# Nanobody mutations against a Methanoregula response regulator receiver protein

The target was a response regulator receiver protein from Methanoregula, possibly just one domain of it.

Target sequence: MDKIAVIDDDPSIVEVFSQTLTFFGYDTCTFTDPAVALASLPCEDPAPSLILLDLMMSPITGLQFLEEQKKSTSINGIPVIIVSAWDLPPEDRQRFGGVIADVIRKPVHPRDLAGCIQTALDREKTGSADQQ

Starting nanobody (VHH), 124 residues: QVQLVESGGGSVQAGGSLRLSCAASGSIDSINAMAWFRQAPGKGREGVAVIFDDGFAGDAVKGRFTISQDNAKNTLYLQMNSLKPEDTAMYYCAALVDEDGYGRIARADSYDYWGQGTQVTVSS

In silico complex, binder last:
């Protein structure tokens, strides 16, 4: 069973996404504080297969989360889907292209969310098969 | 107007299987998603499986239940396998017509039409 980490500083959004993903058969772990997520994700059992990340969070933004993820050997391999009302500038897209699997504009339909997650998970399984 | 009628409930021992049916009639072309919910005594209704009008489907019980429809979308099914005592509940068929409900697809209050329910009892 794939586990999806959901990171958004709005507790209502985190709850809605978690309920929706559970309804599609995913396990979830949820974080309203990206600093807590950075500390907790390396110790999650099982480790999440994918991260849903909002960009506009405070005091730590989604881009700052990506910076720290990139430096972390334990979580830098987990694909990220950005779910945001804001566009991701091309320079940020290129800078984090190793971890960003997709960018979805809010509001997002639950079917499209589930589809984007499954596509990203499928890519990871085929892309990671011979990395040892 | 949509009318929903469930059937197929009953008693079964743990590990067993049941297949629930939901007959849909009326303005069924207006339905955007259908779901099965369940309610154990003293608890709220929880979603257990959903199917959208394009056939995309999911379940909240780790693949033990399979939701499906016939080609005409007159009948919704729930195939329930590897049943456990905690699956004991009244099972309800529900239809979502209002697209505003997509944002909260797992919430019972997003669904516009409901059946009367069918009881499933799983004994040890």
């Amino acid at each position: 069973m794939d586990k999806i980490a959901v990171i958004d500083d709005d507790p209502s959004i985190v709850e809605v996404f978690s309920q929706t993903l559970t309804f599609f058969g995913y396990d979830t772990c949820t974080f309203t504080d990206p600093a807590v997520a950075l500390a907790s994700l390396p110790c999650e059992d099982p480790a999440p297969s994918l991260i849903l990340l909002d960009l506009m969070m405070s005091p730590i933004t989604g881009l700052q989360f990506l910076e720290e993820q990139k430096k972390s050997t334990s979580i830098n391999g987990i694909p990220v889907i950005i779910v945001s009302a804001w566009d991701l500038p091309p320079e940020d897209r290129q800078r984090f292209g190793g971890v960003i699997a997709d960018v979805i504009r809010k509001p997002v339909h639950p079917r499209d969310l589930a589809g984007c997650i499954q596509t990203a998970l499928d890519r990871e399984k085929t892309g990671s098969a011979d990395q040892q | 107007q949509v009318q929903l009628v469930e059937s197929g409930g009953g008693s079964v021992q743990a590990g067993g299987s049941l297949r629930l049916s939901c007959a849909a009639s009326g303005s069924i072309d207006s339905i955007n998603a259908m779901a099965w919910f369940r309610q154990a005594p003293g608890k709220g209704r929880e979603g257990v499986a959903v199917i959208f009008d394009d056939g995309f489907a999911g379940d909240a019980v780790k693949g033990r239940f399979t939701i499906s429809q016939d080609n005409a979308k007159n009948t919704l099914y729930l195939q329930m396998n590897s049943l456990k005592p905690e699956d004991t509940a009244m099972y309800y068929c529900a239809a979502l017509v209002d697209e505003d409900g997509y944002g909260r697809i797992a919430r019972a209050d997003s669904y516009d039409y409901w059946g009367q329910g069918t009881q499933v009892t799983v004994s040890s």

The site was a mostly helical surface formed by target residues 16 to 27 and 109 to 118, with Met1 nearby. Numbering runs sequentially along each chain, rather than by an antibody scheme. All structures and outcomes here were computed, and none was measured experimentally.

Each step mutated the working design, meaning the best nanobody up to that point. The first of these had no reliably modelled position on the target.

## Step 1: Phe56Ser + Tyr111Trp

Phe56Ser + Tyr111Trp came out worse than the working design in predicted binding. It removed an aromatic ring from CDR2 and enlarged one in CDR3. Neither version docked convincingly, so contacts could not explain the drop.

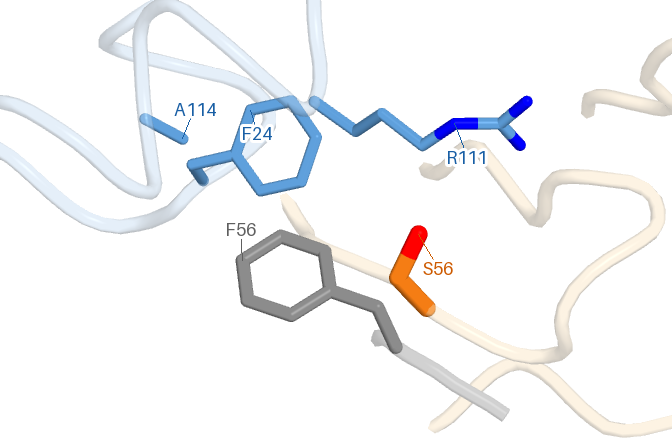
Phe56Ser near target Phe24, Arg111 and Ala114, with the old side chain in gray, the new one in orange and target residues in blue. Here and below, any dashes link polar atoms that lie close in one sampled model; a bond that most other predictions lack is treated as absent in the text.

## Step 2: Phe56Ile

With Phe56Ile, the binder was predicted to bind less tightly. Isoleucine kept this CDR2 position hydrophobic but replaced a flat ring with a branched chain. The ring may have mattered, though the docking remained too uncertain to show how.

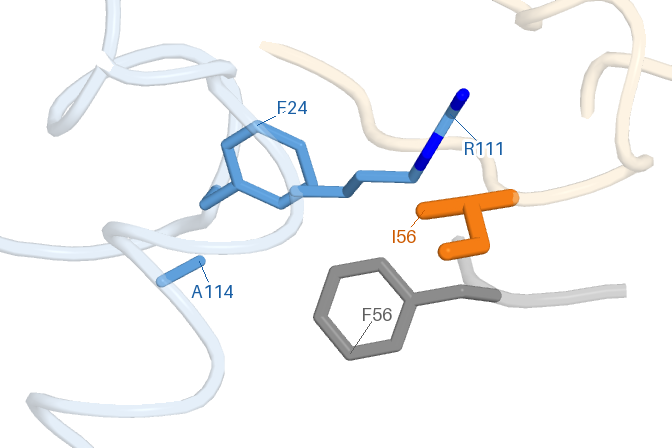
Phe56Ile with target Phe24, Arg111 and Ala114.

## Step 3: Asp54Glu

Asp54Glu weakened the predicted affinity. The CDR2 side chain kept its negative charge and grew by one methylene, with no dependable binding mode emerging.

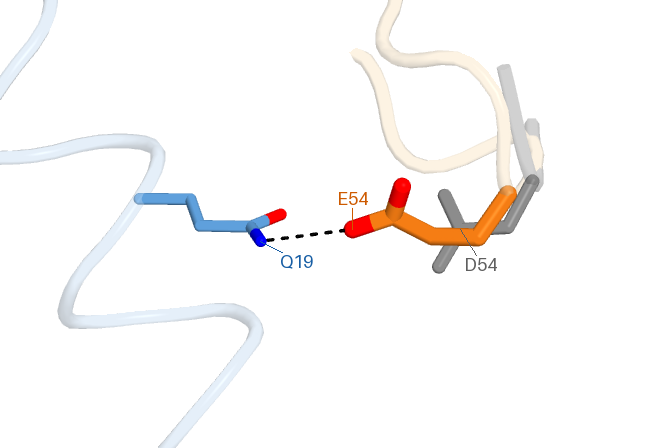
Asp54Glu near target Gln19, with the old binder overlaid on the new pose.

## Step 4: Gly58Phe + Tyr102Phe + Ala106Glu

Gly58Phe + Tyr102Phe + Ala106Glu fared worse than the working design in the prediction. CDR2 gained a ring, while CDR3 lost a hydroxyl and gained a charge. The placement stayed uncertain, and no single mutation could be blamed.

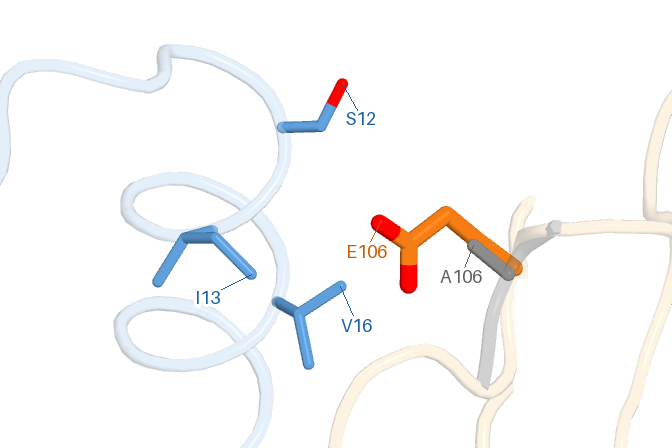
Ala106Glu near target Ser12, Ile13 and Val16, with the old binder overlaid on the new pose.

## Step 5: Phe56Trp + Gly58Ile

With Phe56Trp + Gly58Ile, modelled binding was weaker. The added hydrophobic bulk in CDR2 did not settle the nanobody onto the target, leaving no trustworthy contacts to interpret.

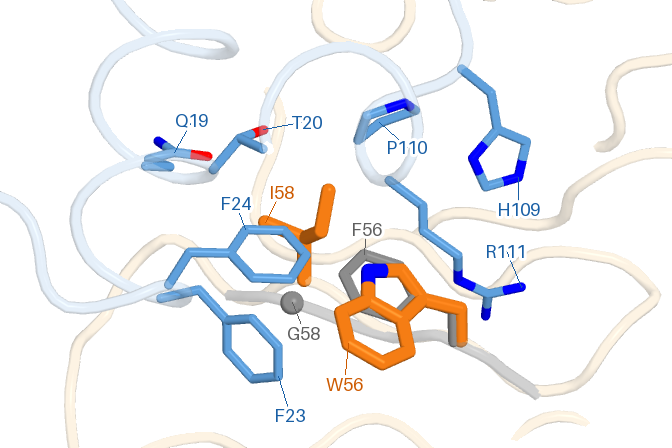
Phe56Trp + Gly58Ile near target Phe23, Phe24 and Arg111, with the old binder overlaid on the new pose.

## Step 6: Tyr102Trp + Ile105Leu + Ala106Lys

Tyr102Trp + Ile105Leu + Ala106Lys lowered the expected affinity. CDR3 received a larger ring, a differently branched hydrophobe and a positive charge, but the docking stayed unresolved. Through all these steps, the starting nanobody remained the working design.

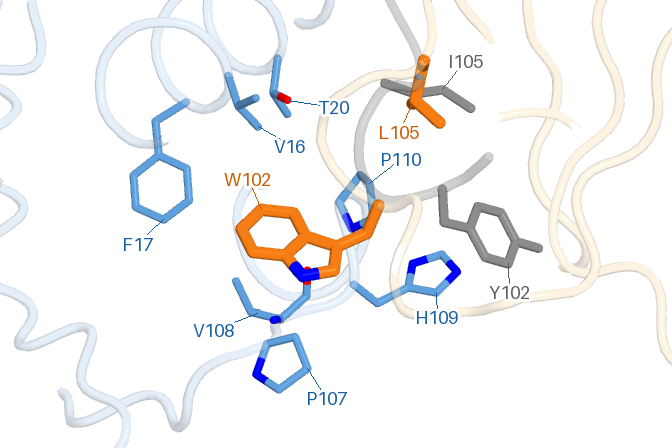
Tyr102Trp + Ile105Leu with target Val16, Thr20, His109 and Pro110.

## Step 7: Gly58Arg

Gly58Arg was far better than the working design in predicted binding, and it was carried forward. For the first time, the model placed the nanobody with confidence.

Glycine had offered no side chain at this CDR2 position, whereas arginine lay against target Phe24. Its long stem and flat, charged tip generally suit aromatic surfaces, so it plausibly supplied an anchor. In this arrangement, binder Tyr102 also rested on target His109 and Pro110.

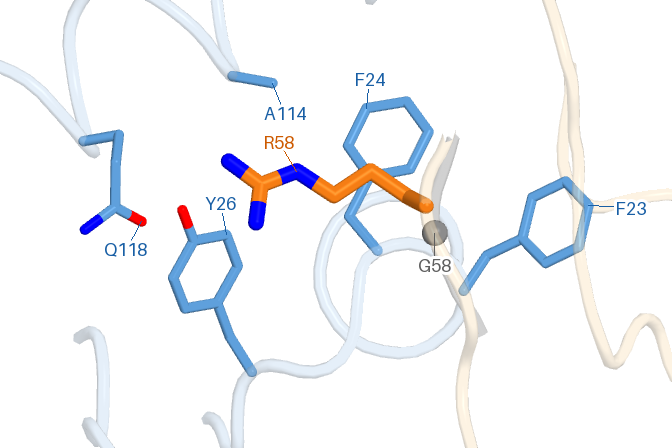
Gly58Arg with target Phe23, Phe24, Tyr26 and Gln118.

## Step 8: Tyr102Lys

With Tyr102Lys, the binder was expected to bind far less tightly, and Tyr102 was kept. The CDR3 ring had covered target His109 and Pro110, but with lysine the whole placement became unreliable. Histidine and proline both pair well with aromatic faces, which a flexible, charged chain probably could not replace.

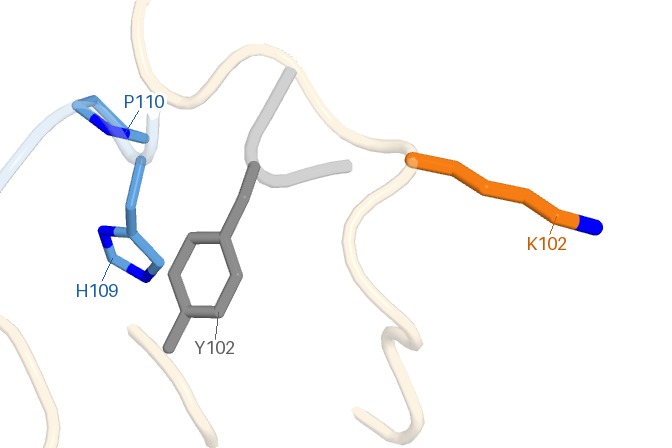
Tyr102Lys with target His109 and Pro110, the variant overlaid on the earlier design's pose.

## Step 9: Tyr102Trp + Arg104Asn

Tyr102Trp + Arg104Asn improved the predicted affinity, and both CDR3 mutations entered the working design. Tryptophan preserved the packing against target His109 and Pro110 and added a hydrogen bond to His109. Asparagine retained arginine's contact with target Val16 and formed a hydrogen bond to target Gln19, a natural pairing of two amides.

Elsewhere, binder Arg58 gained a hydrogen bond to the target's Phe24 backbone and contact with its Tyr26, while binder Ile105 left target Thr20. The extra hydrogen bonds may explain the gain, but neither mutation was tested alone. Tyr102Trp had also appeared in step 6, with different partners and without Arg58.

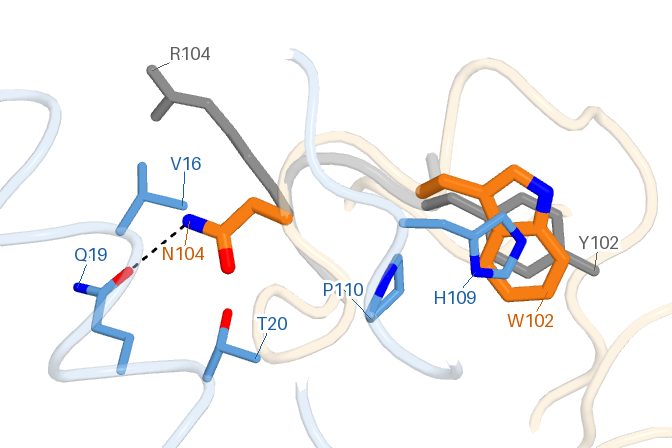
Tyr102Trp + Arg104Asn with target Val16, Gln19, His109 and Pro110.

## Step 10: Asp98Glu

Asp98Glu was about equivalent to the working design in predicted binding and was not adopted. Neither acid made lasting contact with the target from this CDR3 position, so the extra length presumably had little to affect.

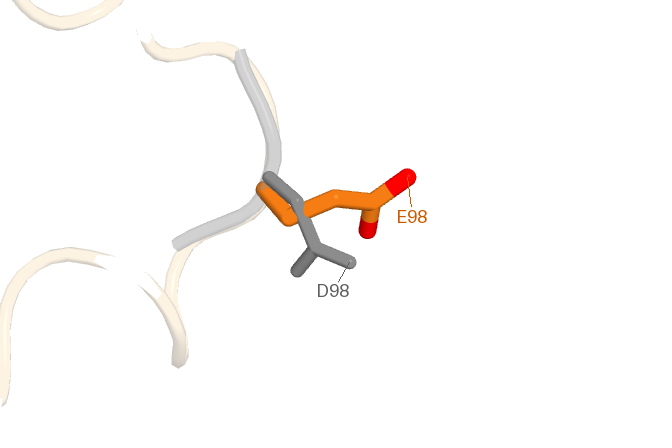
Asp98Glu, with no target residue close enough to draw.

## Step 11: Asp98Glu + Gly103Thr + Arg107Leu

With Asp98Glu + Gly103Thr + Arg107Leu, modelled binding was about as tight as before, and the working design stayed unchanged. All three were peripheral CDR3 positions. Glu98 made no consistent contact, residue 103 went from grazing target Val16 to grazing Pro110, and residue 107 only brushed target Gln19 either way.

Binder Trp102 exchanged target Pro110 for Phe17, while binder Asp54 and Phe56 picked up packing against target Arg111 and Gln118, respectively. These shifts brought no evident net benefit.

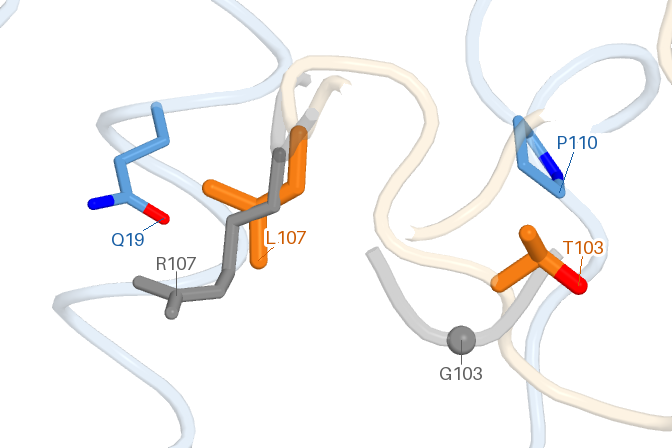
Gly103Thr + Arg107Leu with target Gln19 and Pro110.

## Step 12: Arg58His

Arg58His sharply weakened the predicted affinity and was dropped. Arginine had nestled against target Phe24 and Tyr26, hydrogen bonding to the backbone of the first and also to the second. With histidine, the docking lost its certainty. Being shorter and mostly neutral, it probably could not span the same set of partners.

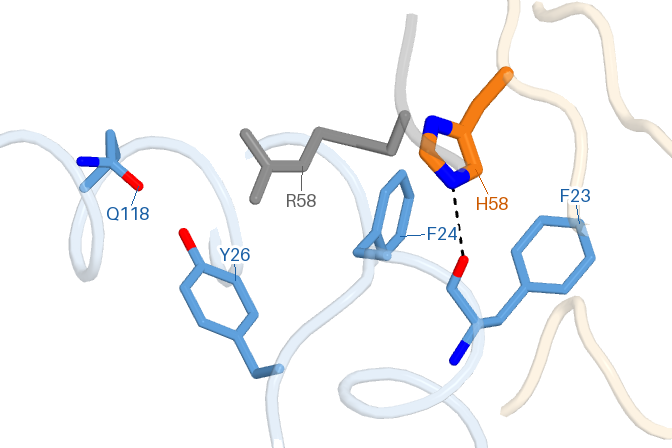
Arg58His with target Phe23, Phe24, Tyr26 and Gln118.

## Step 13: Asp54Trp

Asp54Trp was far worse than the working design in the prediction. The CDR2 aspartate had formed a salt bridge with target Arg111, and the tryptophan variant had no credible binding mode. Lost charge pairing and added bulk were both plausible causes. The earlier drop with glutamate hinted that length mattered too, although that comparison lacked a reliable structure.

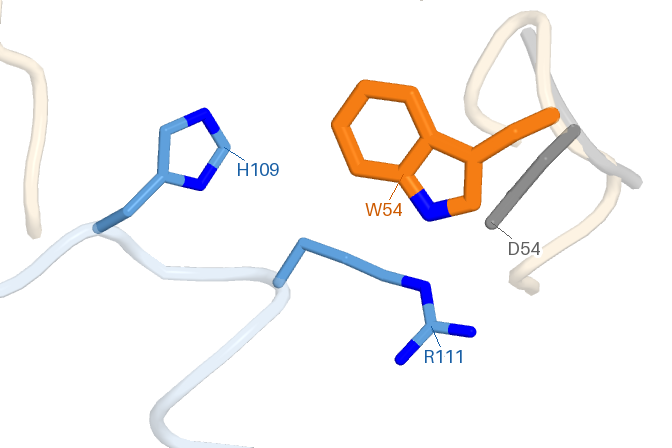
Asp54Trp with target His109 and Arg111, the variant overlaid on the earlier design's pose.

## Step 14: Val97Leu

With Val97Leu, the binder was predicted to bind much less tightly and could no longer be placed reliably. Val97 had no persistent target contact, so the interface did not explain this. The valine may have supported the shape of CDR3 from near its base, and it stayed.

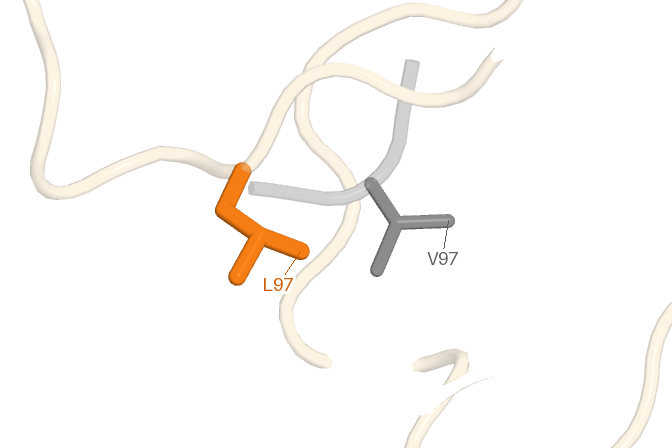
Val97Leu, with no target residue close enough to draw.

## Step 15: Phe56Gln + Gly103Asp

Phe56Gln + Gly103Asp reduced the expected affinity and was set aside. The phenylalanine had leaned on target Arg111 and Ala114, whereas glutamine made a hydrogen bond to the Arg111 backbone instead. Binder residue 103 only skimmed target Val16 before and after.

Binder Arg58 also shifted, losing Tyr26 and its bond to the Phe24 backbone on the target in exchange for packing and a backbone hydrogen bond at Ala114. Binder Asp54 gained packing against target Arg111. The lost ring and the rearranged anchor may have outweighed the new contacts, though the two mutations were not separated.

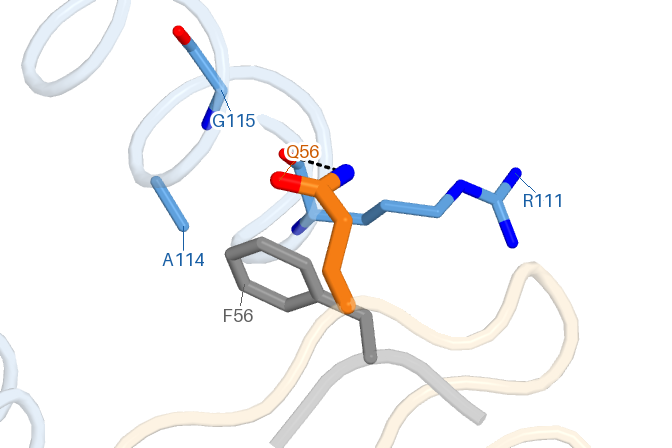
Phe56Gln with target Arg111, Ala114 and Gly115.

## Step 16: Arg58Val

Arg58Val fell far below the working design in predicted binding, and the docking became doubtful. Valine is short and its side chain cannot hydrogen bond, so it presumably could not reproduce arginine's hold on target Phe24 and Tyr26. Arg58 stayed.

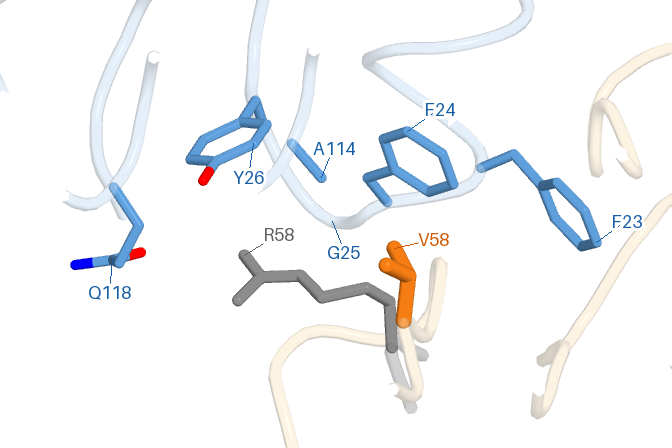
Arg58Val with target Phe24, Tyr26 and Gln118, the variant overlaid on the earlier design's pose.

## Step 17: Phe56Pro + Arg58Phe + Ala106Lys

With Phe56Pro + Arg58Phe + Ala106Lys, modelled binding was far weaker, with no dependable placement, and none was kept. The set disturbed three contacts at once: binder Phe56 with target Arg111 and Ala114, binder Arg58 with target Phe24 and Tyr26, and binder Ala106 with target Gln19 and Phe23. Proline could have strained CDR2, phenylalanine lacked arginine's hydrogen bonding, and lysine may have crowded a snug spot in CDR3.

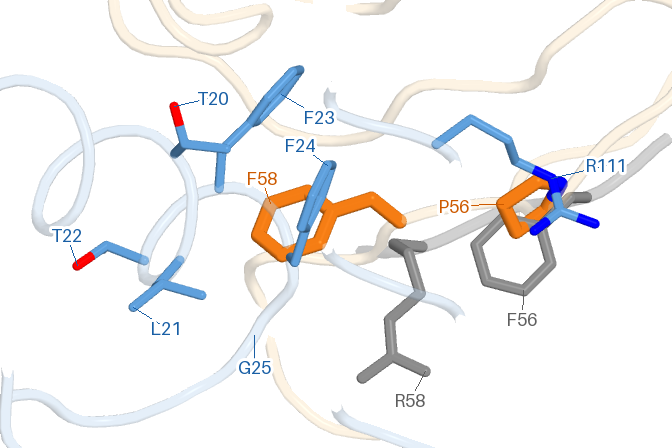
Arg58Phe + Phe56Pro near target Phe23, Phe24 and Arg111, the variant overlaid on the earlier design's pose.

## Step 18: Ile28Thr + Arg107Leu + Tyr111Trp

Ile28Thr + Arg107Leu + Tyr111Trp raised the predicted affinity, and all three were adopted. Their own contacts did little to explain why. Residue 28 in CDR1 made no regular target contact, while CDR3 residues 107 and 111 only brushed target Gln19 and Phe23, respectively, before and after.

The new contact came from binder framework residue Phe37, which settled against target Phe23. That suggested an indirect adjustment of the fit, attributable to no single mutation.

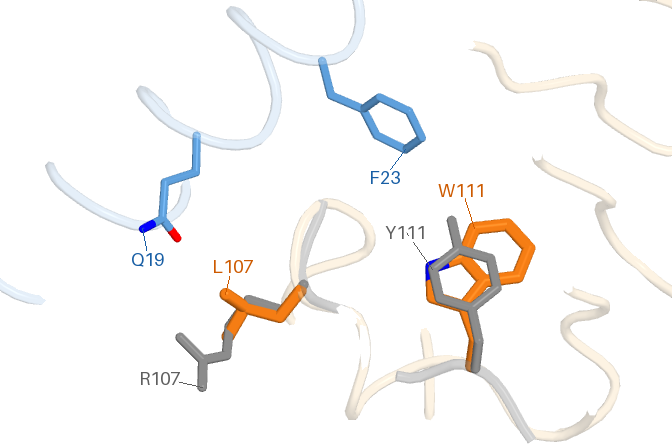
Arg107Leu + Tyr111Trp with target Gln19 and Phe23.

## What this target wants from a binder

The best design overall came from step 18 and carried Ile28Thr + Gly58Arg + Tyr102Trp + Arg104Asn + Arg107Leu + Tyr111Trp. Its predicted binding was far better than the starting nanobody's, with a confidently modelled interface.

Final sequence: QVQLVESGGGSVQAGGSLRLSCAASGSTDSINAMAWFRQAPGKGREGVAVIFDDGFARDAVKGRFTISQDNAKNTLYLQMNSLKPEDTAMYYCAALVDEDGWGNIALADSWDYWGQGTQVTVSS

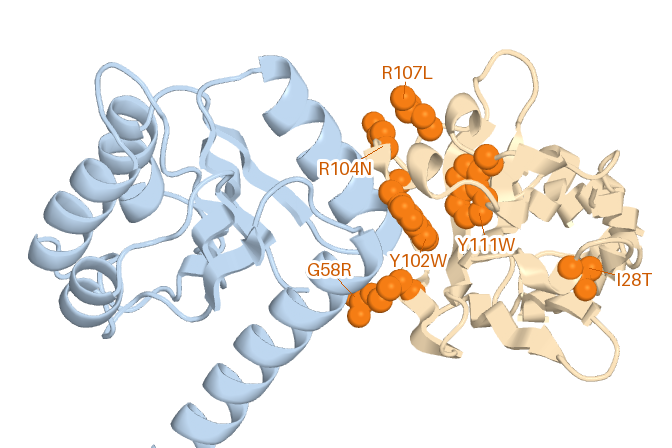
The final complex, with the target in pale blue, the binder in pale orange and side chains that differ from the start as orange spheres.

The predictions favored hydrophobic cover for target Phe23 and Phe24, supplied by binder Phe37, Val50, Phe52, Ala60, Ile105 and Ala106. Beside that patch, the clearest preference was for arginine at binder position 58. In the final model it lay against target Phe24 and Tyr26 and hydrogen bonded to the Phe24 backbone and Gln118.

On the other flank, the predictions favored an aromatic ring at binder 102 over target His109 and Pro110, a short acid at 54 for target Arg111, and phenylalanine at 56 against target Arg111 and Ala114. Polar contacts completed the rim, with binder Asn104 bonding to target Gln19 and framework Lys62 pairing with target Asp27, although their individual value was untested.

The changes to avoid, by these predictions, were replacing Arg58, putting lysine at 102 or tryptophan at 54, and swapping Val97 for leucine even though it made no steady target contact. Binder position 98 tolerated either acid.